# Shaping a minibinder against a Mesorhizobium DUF4145 protein

The starting design is an 84-residue minibinder that rests its first helix and first strand against a DUF4145 domain-containing protein from an unclassified Mesorhizobium. All structures and effects on binding described here are inferred by computation, not observed.

Target: MDYSYTPRDFLYVPHDVWRTYEDACKILPVSPAGSAVISRRCLEDLLLSLGHTQRSLAKQIRSATKTDRPGGMAGTYTAYADMIRCIGNLAAHPFMTSNGLRSFEVEYEDAHWCLEMIEELFDFFYEKPEAFETRTMELQGRLMRLHRP

Starting design: MSVRERLINLLLRVVRPFLEEAFGDDAEEAAPEAREGLSRAVDRGFPAIKAIVQDDDGNLYITLGNGDPDDDRVFVIKIAARRR

In silico complex, binder last:
């Protein structure tokens, strides 16, 4: 997909959050594992930008799940966040086995999926609500101008 | 396919080589038990595999975490029951 290598433009996502997403997009073809790790960091940055300041990503996700919109989420979006966390953890941390530490090799498709889920979260939290509010204010302004004596 | 099902499938992808190493030709018979254990862990918020270890009796222990280093879940796949 084109945005697997080229980040999508977003109008309302905080720039530092978007920059982390951009980094994950850029590294994806070179290191899917690296991209997945950065995607987990991007999710942390996103949840921080929404006021979820817990010490761990798992607790940030729980906080967002318990919060009413606009800063909260539920259902599919909580599942997206948990999936990004899981893939990012697999990419970052070897696990103990009988034969010592082993790493799971995160594939391109896994890491690409993290980015797709991040884009959905960006749309959910920032793009769609902000675009709707902006259009509403523009419509109200045009209606006021039409009704002015 | 739901995101929950995809997550469980991903975790089973991690575990499957260890089922094959532990159980050989019987790995496919162990896979449903592994999937059930992973499903329970995911539903309780423990999706992060931290260890996959076989004991001296051939039982396979899978440890999963939730991001808190003091809070893990462990389940076991018993080799004797699966190899018979």
């Amino acid at each position: 997909m084109d945005y697997s290598y080229t980040p999508r433009d977003f109008l309302y996502v905080p720039h530092d959050v978007w920059r982390t997403y951009e980094d994950a997009c850029k590294i994806l073809p070179v290191s899917p594992a690296g991209s997945a790790v950065i995607s987990r960091r991007c999710l942390e940055d996103l949840l921080l930008s929404l006021g979820h300041t817990q010490r761990s990503l798992a607790k940030q996700i729980r906080s967002a799940t318990k919060t009413d919109r606009p800063g909260g989420m539920a259902g599919t979006y909580t599942a997206y966040a948990d999936m990004i966390r899981c893939i990012g953890n697999l990419a970052a941390h070897p696990f103990m086995t009988s034969n010592g530490l082993r790493s799971f090799e995160v594939e391109y498709e896994d890491a690409h999926w993290c980015l797709e889920m991040i884009e959905e979260l960006f749309d959910f939290f920032y793009e769609k609500p902000e675009a709707f509010e902006t259009r509403t204010m523009e419509l109200q302004g045009r209606l006021m101008r039409l009704h002015r004596p | 396919m739901s995101v929950r099902e995809r997550l469980i499938n991903l975790l089973l992808r991690v575990v499957r080589p260890f089922l094959e190493e532990a159980f050989g030709d019987d790995a496919e018979e162990a896979a449903p038990e592994a999937r059930e254990g992973l499903s329970r862990a995911v539903d309780r918020g423990f999706p992060a595999i931290k260890a996959i270890v076989q004991d001296d009796d051939g039982n396979l222990y899978i440890t999963l975490g939730n991001g808190d280093p003091d809070d893990d879940r462990v389940f076991v796949i018993k080799i004797a029951a699966r190899r018979r």

Along the binder's helix, Val3, Leu7, Leu10, Val14 and Phe18 cover a largely nonpolar stretch of the target, from Tyr80 and Met83 to the loop carrying Phe95 and Phe104. Binder Arg6 lies against target Trp113, while binder Arg13 and Glu21 form salt bridges. The strand runs beside target residues 95 to 98, hydrogen bonding through its backbone.

Each variant is built on, and compared with, the best design so far, called the working design.

## The first helix and its neighboring strand

What comes of V14I/I49V, which adds a carbon in the helix and removes one in the strand? The calculation shows no clear preference. Binder Ile14 touches target Leu90, Phe95 and Phe104 as valine did, and binder Val49 still meets target Phe95. These similar branched side chains seem interchangeable as a pair, and neither edit is kept.

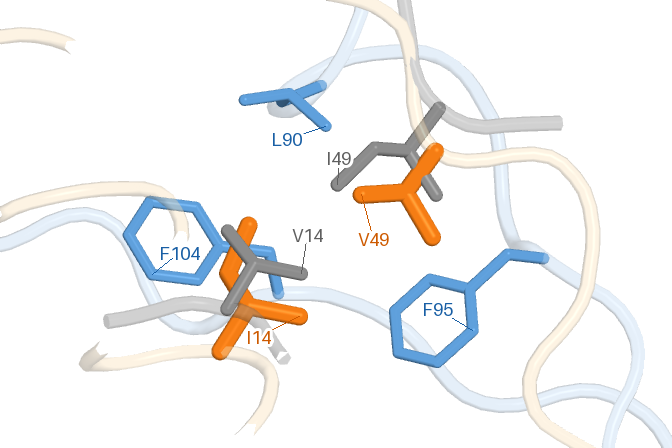
V14I/I49V near target Leu90, Phe95 and Phe104, with old side chains in gray, new ones in orange and target residues in blue. Throughout, dashed lines are the polar contacts of just the one model drawn; the text counts only contacts that most of the models share.

How does R6F/E21Y fare, with two charged helix residues turned aromatic? It brings a large predicted loss and is dropped. Binder Arg6 had lain against target Trp113, and binder Glu21 had paired with target Arg102. The variant cannot be placed reliably on the target, so its contacts are unknown and neither edit can be singled out.

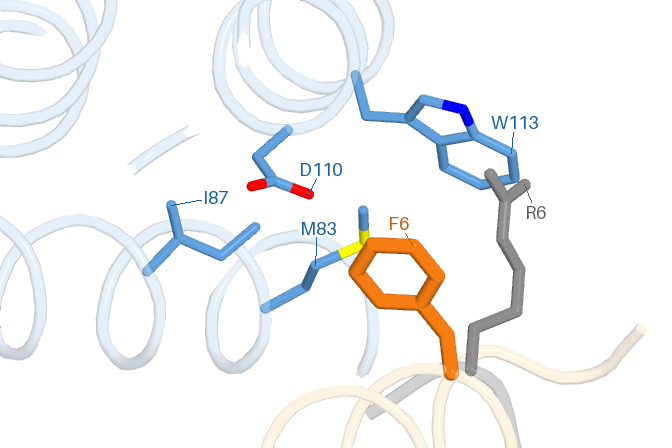
R6F with target Met83, Ile87, Asp110 and Trp113.

## The binder loop around positions 66 to 68

What does the loop edit N66T do? It gives a large predicted gain and enters the working design. Binder Asn66 only grazed target Ala58 and Arg85, whereas Thr66 makes a backbone hydrogen bond to Arg85. Nearby, binder Asp68 now meets target Ala58 and forms a salt bridge with target Lys59. The benefit probably comes from how the whole loop settles.

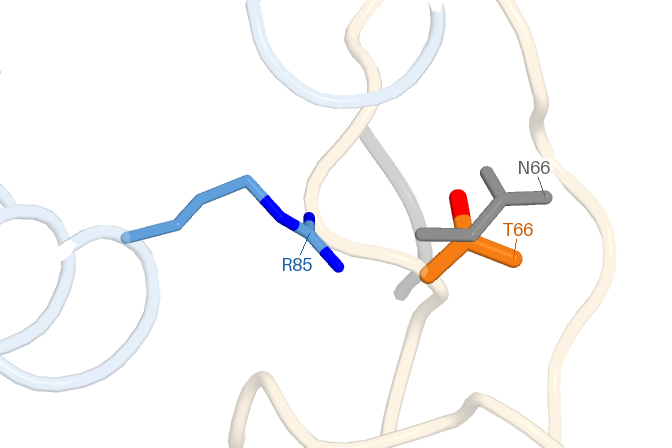
N66T beside target Arg85.

Does D68N, in the same loop, make a difference? The calculation disfavors it, so aspartate stays. Binder Asn68 keeps a hydrogen bond to target Ser56 but loses the contact with target Ala58 and the salt bridge to Lys59. The two side chains are nearly the same shape, which points to the negative charge as the useful feature.

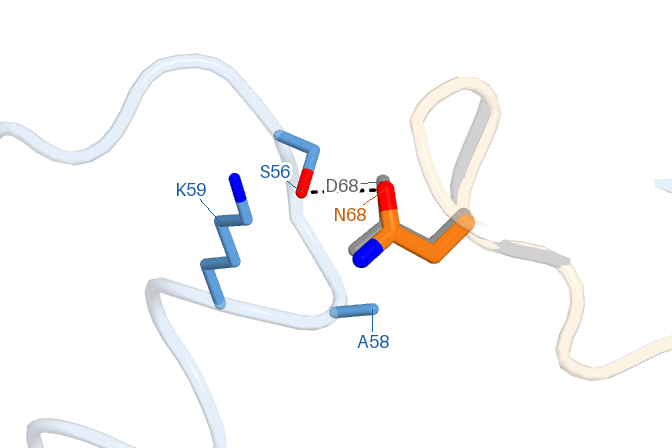
D68N with target Ser56, Ala58 and Lys59.

## The helix face and the strand edge

What happens with R6W, early in the helix? The result is a predicted loss, and arginine is retained. Binder Trp6 still touches target Trp113 and also reaches Met83, so the contacts alone do not explain it. Arginine's positive charge may suit the aromatic face of Trp113 better than a second ring does.

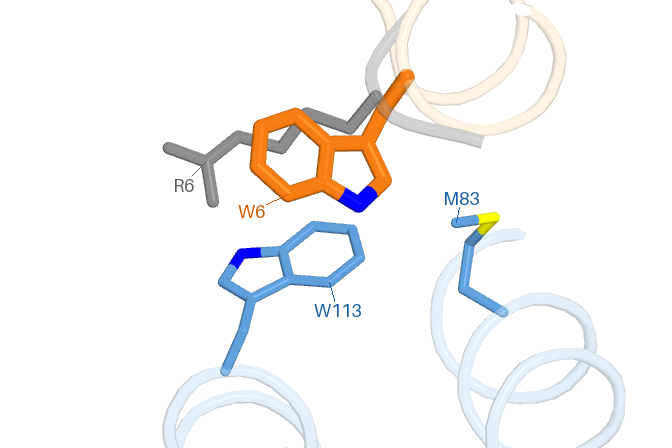
R6W with target Met83 and Trp113.

How does the helix take L7F/F18D? This pair is favored by the calculation, and both edits are carried forward. Binder Phe7 covers target Met83 and Cys86, as leucine did. Binder Asp18 gives up phenylalanine's packing on target Phe95 and Thr97 for a salt bridge with Arg102, which binder Val14 and Pro17 now also engage. The strand adds a backbone hydrogen bond from binder Ile52 to target Ser98. Either edit, or both, could be responsible.

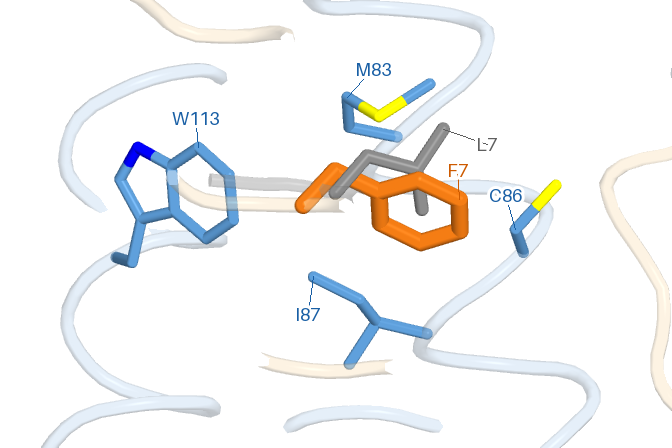
L7F with target Met83, Cys86, Ile87 and Trp113.

What about V53L, in the strand? The prediction is essentially unchanged, and valine stays. Binder Val53 touched target Met96 and Thr97, while Leu53 touches only Thr97. The longer side chain finds no new partner, and the Met96 contact appears dispensable.

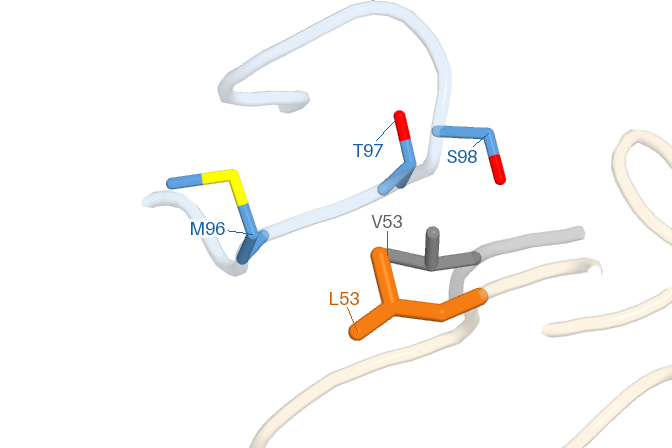
V53L beside target Met96, Thr97 and Ser98.

Does L10I, which moves a side-chain branch in mid-helix, matter? It yields neither a predicted gain nor a loss, and is not adopted. Binder Ile10 keeps leucine's contacts with target Ile87 and Phe104, and trades Asp110 for Trp113. Either isomer seems able to fill this mostly nonpolar spot.

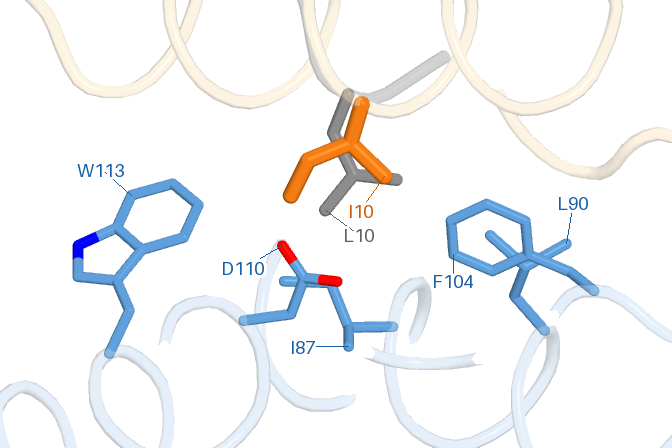
L10I among target Ile87, Leu90, Phe104, Asp110 and Trp113.

## Backbone contacts in the loop and strand

What follows from T66D, which puts another negative charge in the binder's loop? The calculation rates it about level, so threonine remains. Binder Asp66 makes the same hydrogen bond to target Arg85, as it can because that bond uses the backbone. The contacts leave open why both residues serve better than the original asparagine.

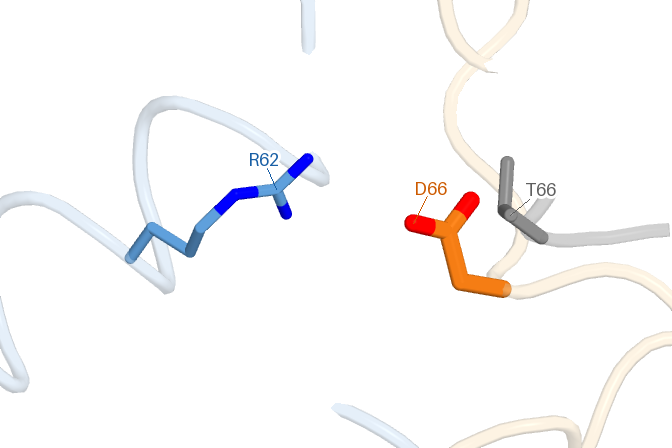
T66D near target Arg62.

And K50E, a charge reversal on the strand? Predicted binding hardly moves, and lysine is kept. Binder Glu50 preserves the backbone pairing with target Met96. With the main chain making the contact, side-chain charge seems to count for little here.

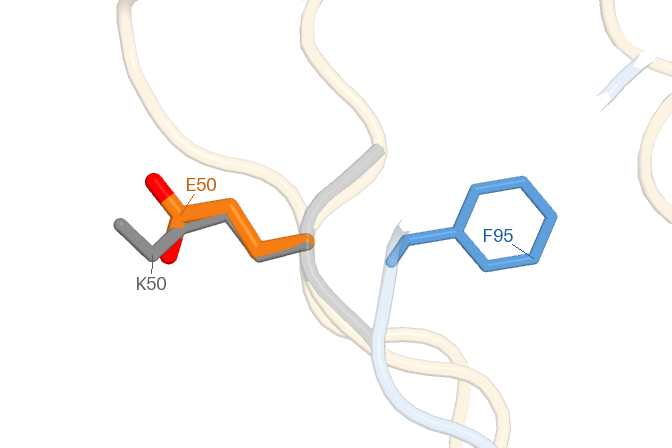
K50E near target Phe95.

## Side-chain size and shape along the helix and strand

How does V14W, a much bulkier helix residue, turn out? It is disfavored by the calculation and set aside. Binder Trp14 retains valine's contacts with target Leu90 and Phe104 and the backbone bond to Arg102, but no longer touches Phe95. Since isoleucine kept all three nonpolar partners, the site probably suits a compact aliphatic group better than a broad ring.

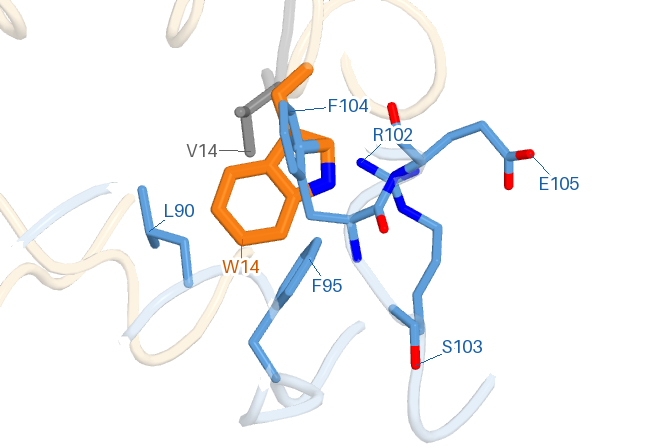
V14W with target Leu90, Phe95, Arg102 and Phe104.

What does V3P do at the start of the helix? A predicted gain makes it part of the working design. Binder Pro3 keeps valine's contacts with target Tyr80 and Met83 but leaves Trp113, which binder Phe7 now reaches. Farther off, binder Asp68 gains a salt bridge to target Arg62 and loses its bond to Ser56. Proline is well tolerated in a helix's first turn, and its rigidity may help seat this end.

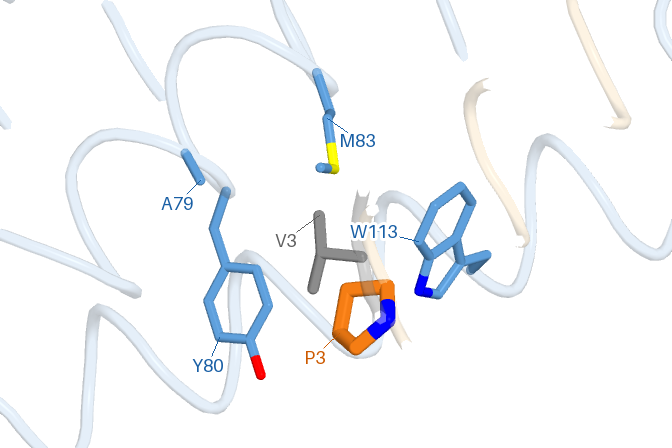
V3P with target Ala79, Tyr80, Met83 and Trp113.

Is anything altered by Q54M, farther along the strand? The calculation is indifferent, and glutamine stays. Binder Met54 makes the same backbone hydrogen bond to target Ser98, which suggests that the glutamine amide contributes little.

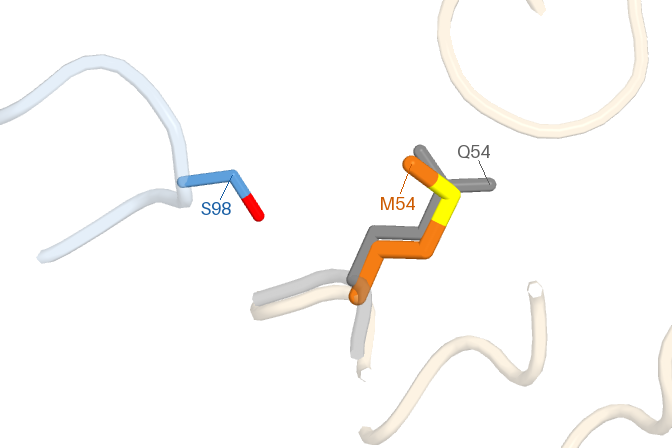
Q54M beside target Ser98.

What is the effect of enlarging a helix ring with F7W? There is no clear predicted change, so phenylalanine is retained. Binder Trp7 holds on to target Met83 and Cys86 and picks up Asp82, but lets go of Ile87 and Trp113. The site apparently accepts either ring, with no net return on the extra bulk.

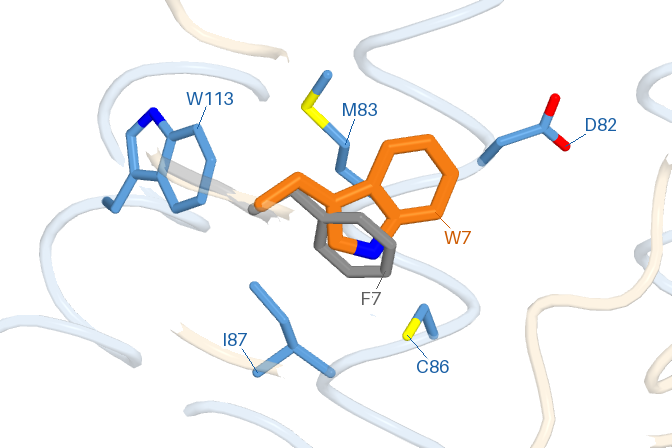
F7W with target Asp82, Met83, Cys86, Ile87 and Trp113.

## Charge and packing along the helix

What happens when R6E reverses a charge on the helix? The variant shows a predicted loss and is not kept. Binder Glu6 still touches target Trp113, but binder Phe7, Leu10 and Arg13 each lose a packing contact. Target Glu109 and Glu116 lie nearby and may repel a carboxylate. Together with the tryptophan result, this suggests that the position benefits from a positive charge.

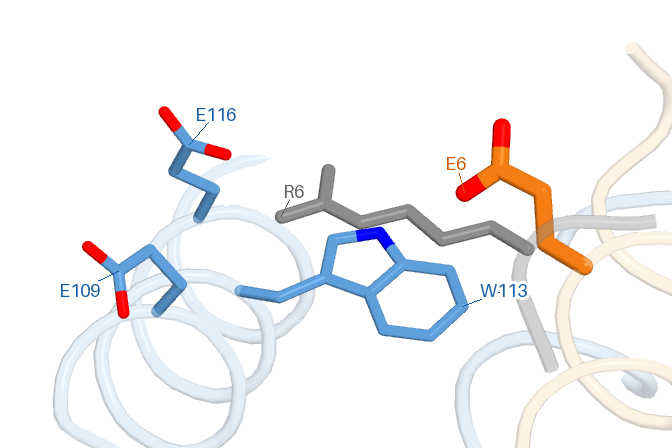
R6E with target Glu109, Trp113 and Glu116.

Where does F7L/V53E lead, restoring the helix's original leucine while charging the strand? It is strongly disfavored by the calculation and discarded. Of phenylalanine's target partners, Met83, Cys86, Ile87 and Trp113, binder Leu7 keeps only Cys86. Binder Glu53 touches target Thr97 just as valine did. Thinner packing at position 7 is a plausible cause, though a cost from the new charge cannot be excluded.

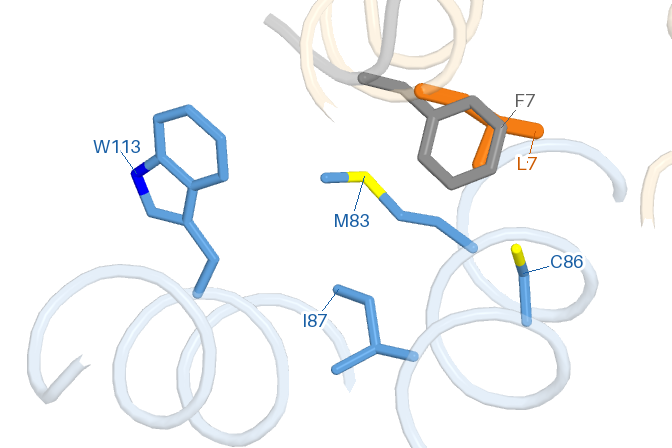
F7L with target Met83, Cys86, Ile87 and Trp113.

How do the adjacent helix edits R13K/V14F perform? Together they produce a large predicted loss, and neither is adopted. Binder Lys13 preserves the salt bridges to target Glu107 and Asp110 but lacks arginine's packing on Phe104. Binder Phe14 keeps target Phe104 and the backbone bond to Arg102, yet loses Leu90 and Phe95. That echoes tryptophan at position 14, although the two edits cannot be separated.

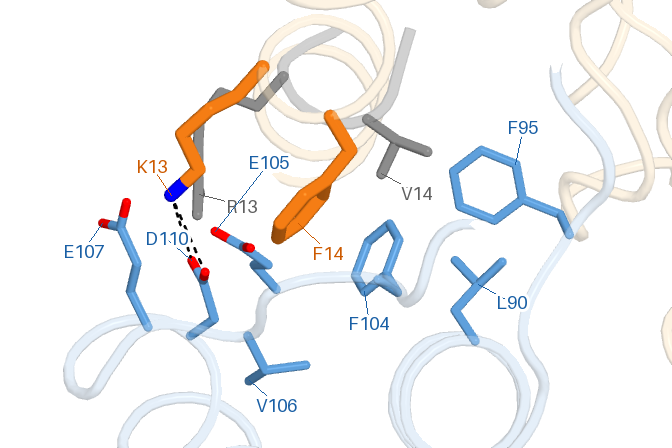
R13K/V14F with target Leu90, Phe95, Phe104, Glu107 and Asp110.

What results from R13Y/D18Q, which neutralizes two helix charges? The calculation disfavors it by a wide margin, and the working design stands. Binder Tyr13 lies on target Phe104 and hydrogen bonds to Glu107, but the salt bridges to Glu107 and Asp110 are gone. Binder Gln18 touches target Thr97 instead of pairing with Arg102. Lost charge pairing is the likely cost, with each edit's share unknown.

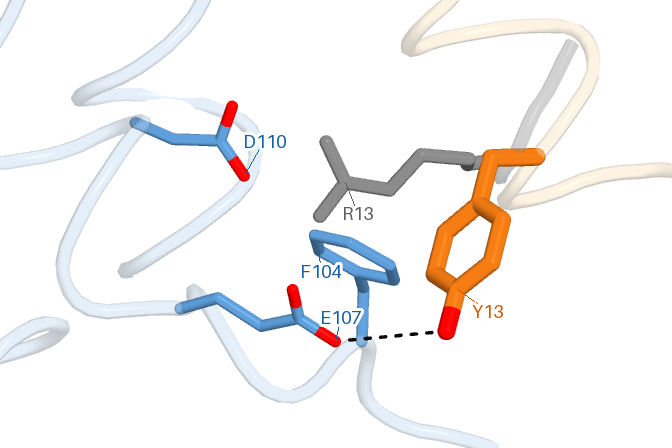
R13Y with target Phe104, Glu107 and Asp110.

## The whole interface

The best design overall carries V3P/L7F/F18D/N66T. It shows a large predicted gain over the start, and its interface is modelled with confidence.

Final design: MSPRERFINLLLRVVRPDLEEAFGDDAEEAAPEAREGLSRAVDRGFPAIKAIVQDDDGNLYITLGTGDPDDDRVFVIKIAARRR

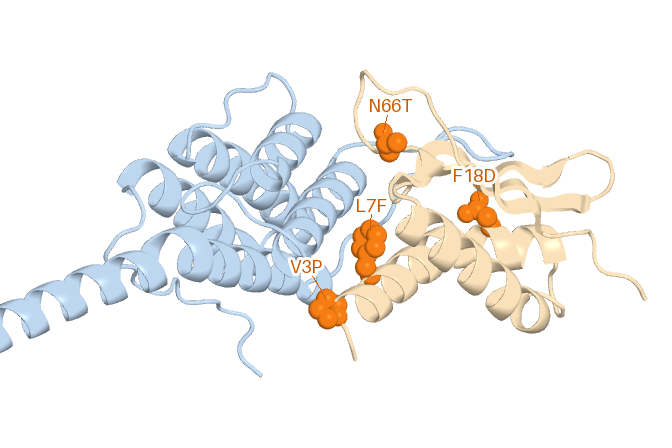
The final complex, with the target in pale blue, the binder in pale orange and side chains that differ from the start as orange spheres.

For this target, the predictions favor a helix with closely fitted nonpolar side chains. That means proline at binder position 3 against target Tyr80 and Met83, an aromatic ring at 7 over Met83 and Cys86, leucine or isoleucine at 10, and a small branched residue at 14 among Leu90, Phe95 and Phe104.

Around this core, they favor matched charges: binder Arg6 by target Trp113 and its acidic neighbors, binder Arg13 with target Glu107 and Asp110, and binder Asp68 with target Lys59 and Arg62. Binder Asp18 pairs with target Arg102, though its contribution is never isolated. Threonine or aspartate at binder position 66 supports the loop's bond to target Arg85. The strand holds target Met96 and Ser98 through its backbone and tolerates side-chain changes at 50 and 54.

The predictions argue against tryptophan or glutamate at binder position 6, large rings at 14, and asparagine at 66 or 68. On the weaker evidence of paired edits, they also discourage replacing Arg13 or Asp18, shrinking Phe7, or placing a negative charge at 53.